# Side-chain chemistry at a minibinder interface with a DUF6984 protein

The site on this bacterial DUF6984 domain-containing protein mixes aromatic and aliphatic side chains with charged ones across its strands and loops. A binder must cover the nonpolar surface while compensating any polar groups it removes from water. The starting design, a 79-residue minibinder, meets the site with helices 2 and 4.

Target sequence: MEFNKRPLTDDEANLLKILLANKKPQYAQLQTYFSDSVITLDDGGMGSFLFFNEKNEEDNLKIIPISEYQFNDKDDVPVLATLYSYSDGRLYELDIWKVDFSPLLTYPNKK

Starting binder: MSVRELAEELVRQAGIGVYDKNAFVRMAKEALEEYGPKELLEAVIEALDIITPIAEEYPGDDVLERQVHILRQLRILLQ

Here is the predicted structure of the unmutated complex.
Amino acid sequence: MEFNKRPLTDDEANLLKILLANKKPQYAQLQTYFSDSVITLDDGGMGSFLFFNEKNEEDNLKIIPISEYQFNDKDDVPVLATLYSYSDGRLYELDIWKVDFSPLLTYPNKK
Amino acid sequence: MSVRELAEELVRQAGIGVYDKNAFVRMAKEALEEYGPKELLEAVIEALDIITPIAEEYPGDDVLERQVHILRQLRILLQ
């Protein structure tokens, strides 16, 4: 059975670009790679997703938070996006938390 | 419940939240509604004071690290 994978939306790709441009200093030289196919996580509509991975990589790779970006949603509620990767740079998850836990209404417009 | 008791519950629920994000979200929503953002923030800070030394004793434990990250994300948003 295949997961419900889908392509990244343009808004998600833009948020990912912001996160990749602003990796934490200790991960600035980490080379990243990722699939355009993602799986939406059931988080109450806050917008989190996993990057689809066809291969089972070695279990010894750690999952690390390589970038964070805070913005305000359309309803002015603060949102924190965290990009997780495996320690070798393969992207794992874009995790989104909105402070009142309501659904995400819009993505940031930063270029 | 007291700030300390809420902090202990946050630690426990963040641990469950590593495997079930919605379970933590439901608990956090109820706490936000019942106590408000300032008391919830105080409890999250205390929860981090409880779990961070434990996670530091076991570096590389992915569950402990994610548990801390869940609580840190909530603290950042509530500040």

All structures and binding outcomes described here are computed rather than measured. Each variant is built from, and compared with, the incumbent, meaning the best design so far.

## Helix 4 and its neighbours over the target's strands

The first variant, V63T, adds a hydroxyl at a helix 4 position that has no persistent contact with the target. Binding is predicted to be preserved. Threonine makes no lasting contact either, which probably explains the indifference, and the starting design remains the incumbent.

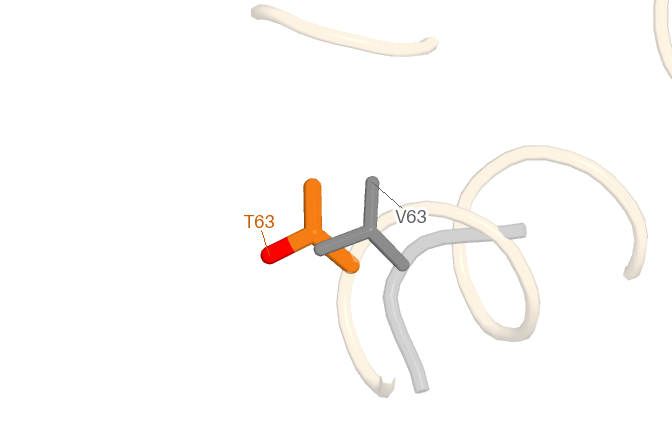
V63T, with the old side chain gray and the new one orange; target residues, blue in other close-ups, are too distant to appear. Here and below, any dashes link polar atoms that lie close in one sampled model; the discussion ignores those that don't recur across predictions.

In K29F+D62N+L77A, the original lysine rests on target F101, the aspartate grazes target K62, and the leucine lies against target P78, V79, L80, W97, K98 and V99. The variant loses much of its predicted affinity and has no reliable modelled placement. Alanine may leave the leucine's patch uncovered, although the replacements cannot be judged separately.

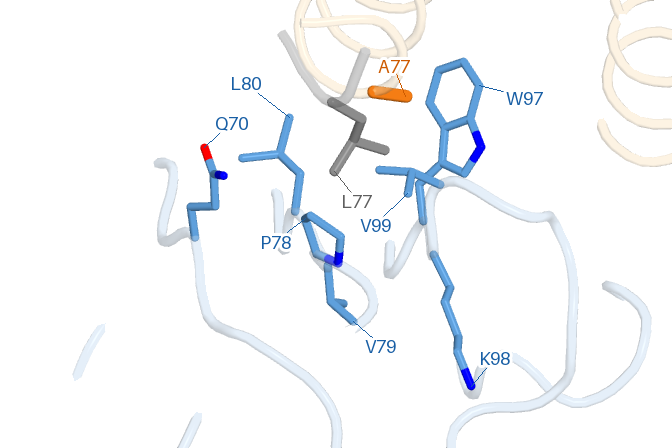
L77A beside target P78, V79, L80, W97 and V99.

G60S+R72K+Q73Y alters a loop glycine that brushes target K62, an arginine without a stable partner, and a glutamine that touches target L80 and W97 while hydrogen-bonding to T82, Y84 and W97. The predicted result is worse binding. No dependable pose emerges. Tyrosine may be too large for the glutamine's polar niche, though the other replacements could contribute.

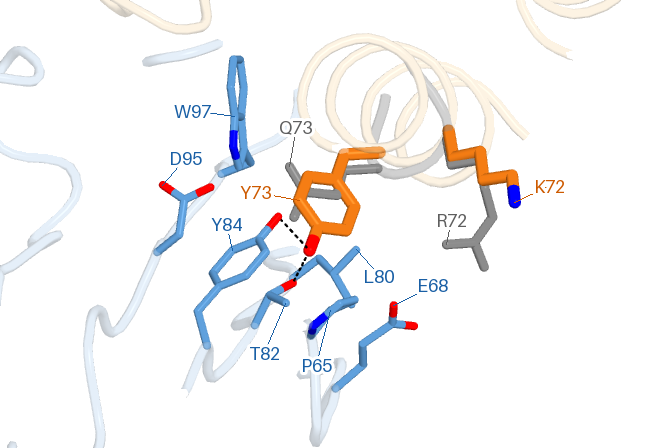
Q73Y and R72K near target E68, L80, T82, Y84 and W97.

F24D puts a carboxylate on helix 2 where a phenyl ring leans on target W97. With it, the binder is expected to bind far less avidly. The complex is no longer well defined, plausibly because aspartate gives up aromatic packing and is costly to dehydrate beside an indole.

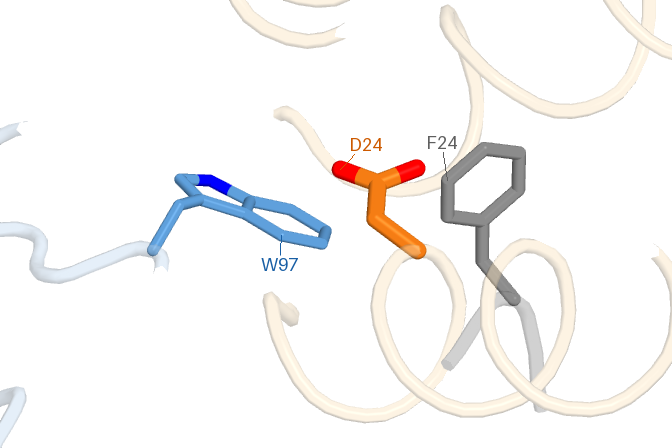
F24D next to target W97.

K29F+L74W+L77Y introduces aromatic rings in place of binder K29 and L74, both touching target F101, and binder L77, on the patch around target L80 and V99. Predicted binding is severely impaired, and the binder's position becomes uncertain. Crowding is a reasonable inference, but no single replacement can be blamed.

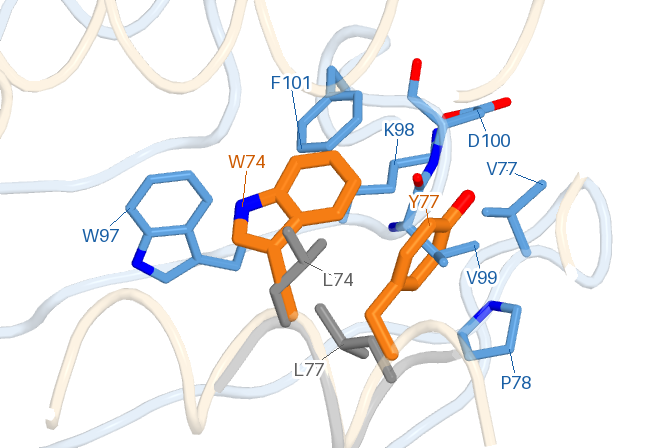
L77Y and L74W, overlaid on the incumbent's pose, near target P78, W97, V99 and F101.

I76V shortens a helix 4 side chain that contacts target L80. The variant loses affinity in the prediction. Valine still reaches L80, while binder D62 gains contact with target K62 and binder H69 hydrogen-bonds to target Y84, so the contacts do not explain the loss.

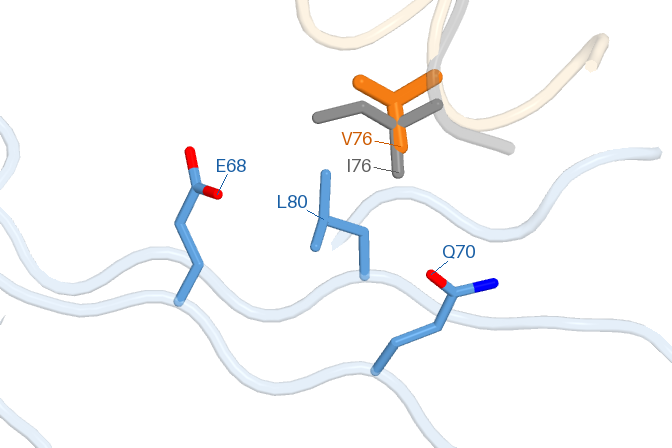
I76V with target E68, Q70 and L80.

## The charged rim and the nonpolar patch

N22Y+V63T+H69E replaces a helix 2 asparagine lying against target D42 and D43, the unengaged valine, and a helix 4 histidine touching target P65. The prediction is much better binding, and this variant becomes the incumbent, with all three replacements carried forward.

The pose shifts. Binder Y22 contacts target D43 and F101, while binder E69 stays against P65 and forms a salt bridge with target K24, despite the like charge of target E68 nearby. Binder K29, L32 and L74 gain contacts with target D100, V99 and W97, respectively, and binder K21 loses its links to target D43 and S48. Since V63T alone appears neutral, the aromatic contact, the new ion pair or both probably supply the gain.

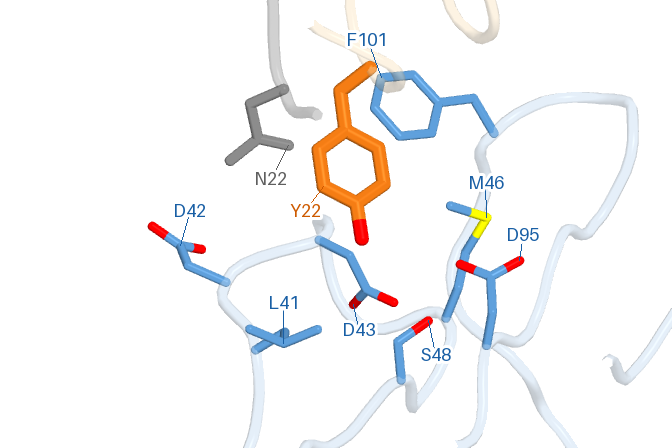
N22Y among target D42, D43, M46 and F101.

L77G removes the side chain that now sits against target P78, V79, L80, W97 and V99. The binder is predicted to bind far less avidly, and it cannot be placed with confidence. Glycine presumably leaves the hydrophobic patch bare and may also loosen the end of the helix.

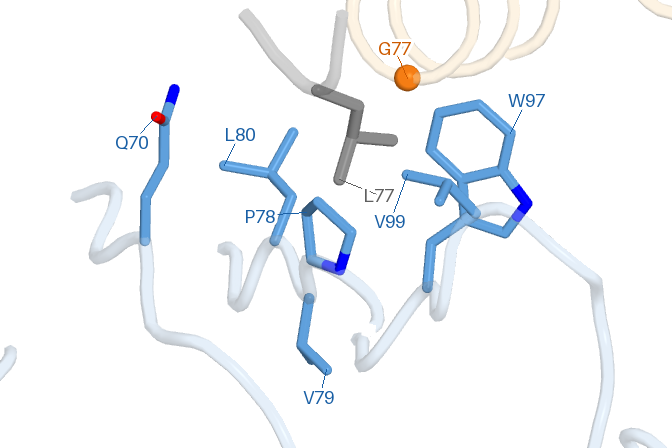
L77G facing target P78, V79, L80, W97 and V99.

Y22R+I70Y+L77F exchanges the tyrosine on target D43 and F101, an isoleucine on target W97, and the same leucine on the nonpolar patch. Modelled binding is greatly impaired, with no trustworthy pose. Loss of the ring at position 22 or excess bulk on helix 4 could be responsible.

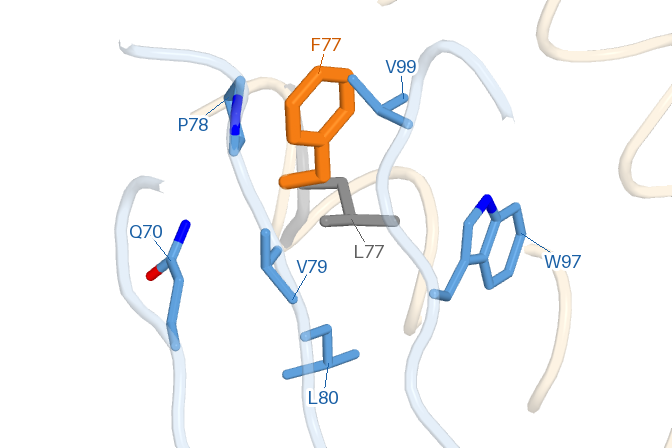
L77F, overlaid on the incumbent's pose, with target P78, L80, W97 and V99.

Q73L replaces a glutamine that contacts target L80 and W97 and hydrogen-bonds to target Y84. The variant suffers a large loss of predicted affinity, and its binding geometry is unresolved. Leucine is similar in size but has no polar group, suggesting that this position needs hydrogen bonding as well as packing.

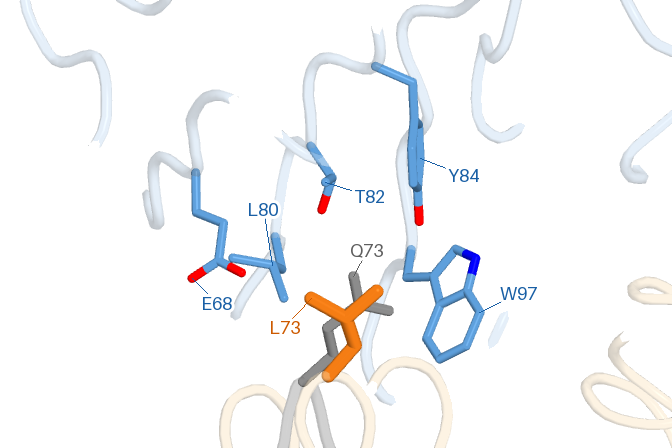
Q73L among target E68, L80, T82, Y84 and W97.

L77N makes the converse exchange, placing an amide where leucine meets target P78, V79, L80, W97 and V99. Much worse binding is expected. No convincing pose is found, probably because a polar amide is a poor partner for this hydrophobic surface.

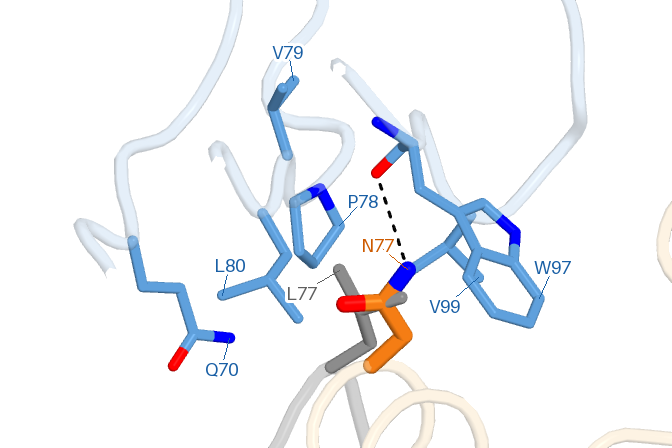
L77N beside target P78, V79, L80, W97 and V99.

## Helix 2 beside target W97 and F101

V25W greatly enlarges a side chain that touches target W97 and F101. With this replacement, the binder is predicted to bind about as before, and the incumbent stands. Tryptophan additionally reaches target M46, D95 and I96, and binder K21 trades contact with target W97 for a salt bridge to E93. Binder I76 and L77 lose contact with target L80 and V99, respectively, which may offset the added packing.

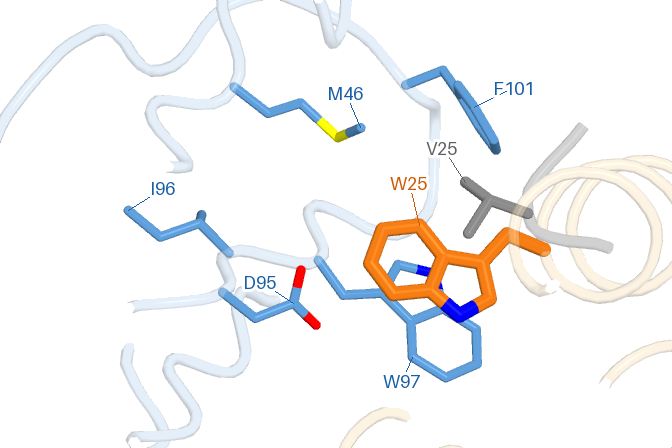
V25W with target M46, D95, I96, W97 and F101.

V25K puts a flexible, cationic side chain at the same position against target W97 and F101. Predicted binding is improved, and V25K joins the incumbent. Lysine keeps both aromatic contacts and forms a salt bridge with target D95. As with tryptophan, binder K21 exchanges target W97 for E93, and binder I76 leaves target L80. The ion pair with D95 is therefore the likeliest advantage, with the lysine's methylene groups standing in for valine.

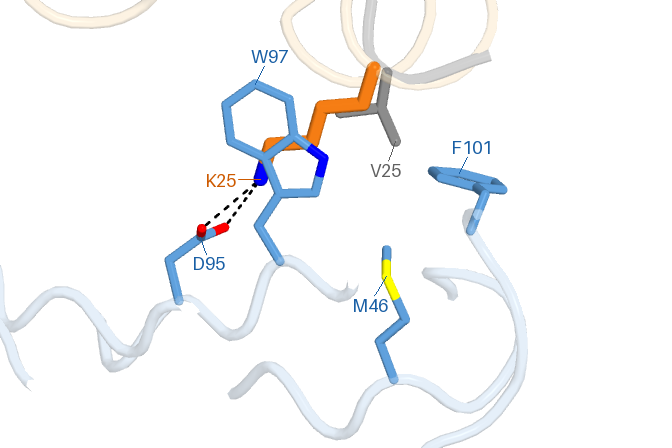
V25K with target M46, D95, W97 and F101.

## The end of helix 4 and the flank of helix 2

In R26M+I76Y+L77Y, the original arginine touches target F101, the isoleucine meets target Q70 through packing and a backbone hydrogen bond, and the leucine occupies its nonpolar patch. The variant's computed affinity falls sharply.

Binder M26 retains target F101, Y76 hydrogen-bonds to target Q70, and Y77 hydrogen-bonds to the backbone of target L80 and W97 but loses V79. Binder K21 and K25 also gain hydrogen bonds. However, binder L32 and I70 part from target V99 and W97, respectively, and the bridge to target E93 breaks. The larger rings may disturb neighbouring packing more than the new bonds repay.

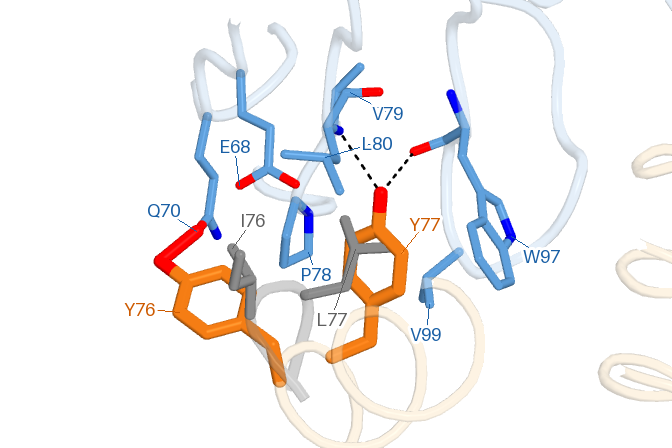
L77Y and I76Y near target Q70, P78, V79, L80 and W97.

Q73H substitutes an imidazole for the amide that lies on target L80 and W97 and bonds to Y84. The prediction is essentially no change, so glutamine is retained. Histidine contacts target L80, T82 and W97 and hydrogen-bonds to E68. Binder E69 takes up target Y84, losing both its bridge to K24 and its proximity to E68. A compact polar residue apparently suffices here.

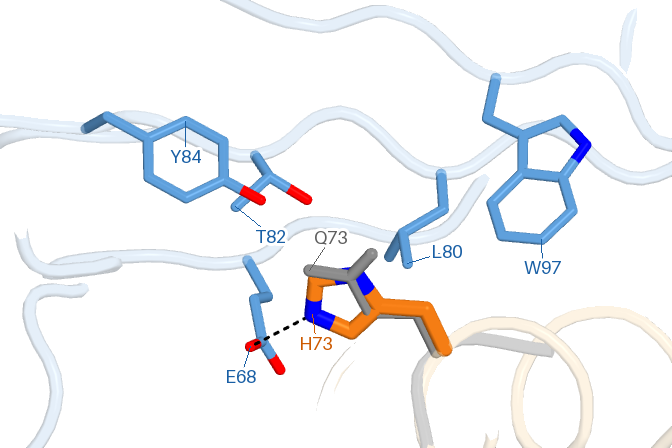
Q73H among target E68, L80, T82, Y84 and W97.

R26I removes the charge from a helix 2 residue resting on target F101. The binder is expected to bind much as before, and the replacement is not kept. Isoleucine also contacts F101, suggesting that the arginine's charge matters little.

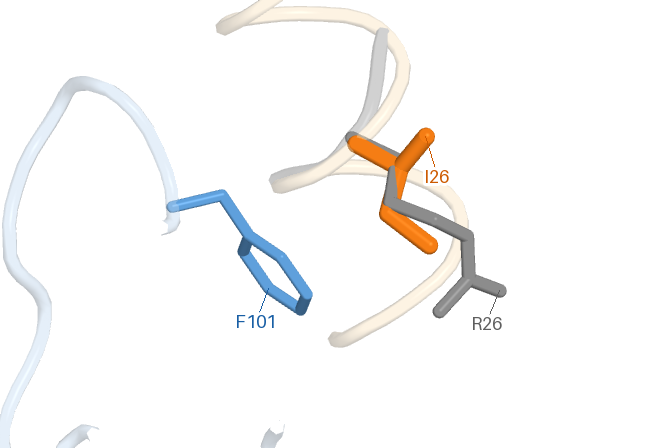
R26I next to target F101.

## The interface as a whole

The best design carries N22Y+V25K+V63T+H69E. Its interface is confidently modelled, and it is predicted to bind far better than the starting binder.

Final binder: MSVRELAEELVRQAGIGVYDKYAFKRMAKEALEEYGPKELLEAVIEALDIITPIAEEYPGDDTLERQVEILRQLRILLQ

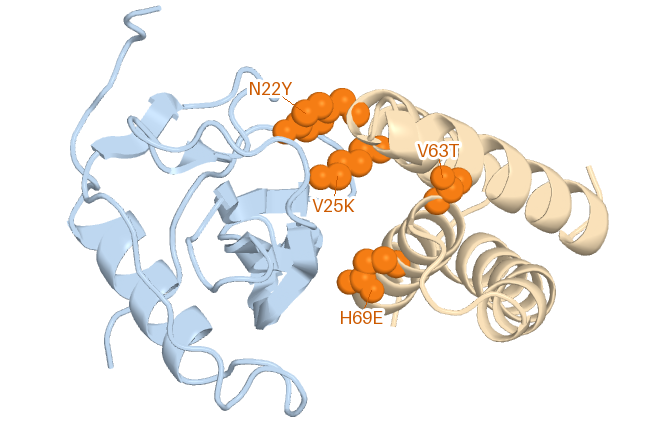
The final complex, with the target pale blue, the binder pale orange and side chains that differ from the start as orange spheres.

The predictions favor a closely fitted nonpolar core around target L80, W97 and V99. Binder position 77 is best served by leucine: glycine and asparagine each fare far worse alone, as does every combination containing alanine, phenylalanine or tyrosine there. Binder F24, I70 and L74 cover target W97, and position 73 suits a compact hydrogen-bonding residue, glutamine or histidine.

Around that core, the predictions favor complementary charges, with binder K21 and K25 facing the acidic patch of target E93 and D95. Binder Y22 on target F101 and binder E69 opposite target K24 are supported as a combination, while positions 26 and 63 tolerate the single replacements tried. The changes to avoid are a carboxylate at 24, a purely nonpolar residue at 73, shortening I76 to valine and, less certainly, added aromatic bulk on the contact face of helix 4.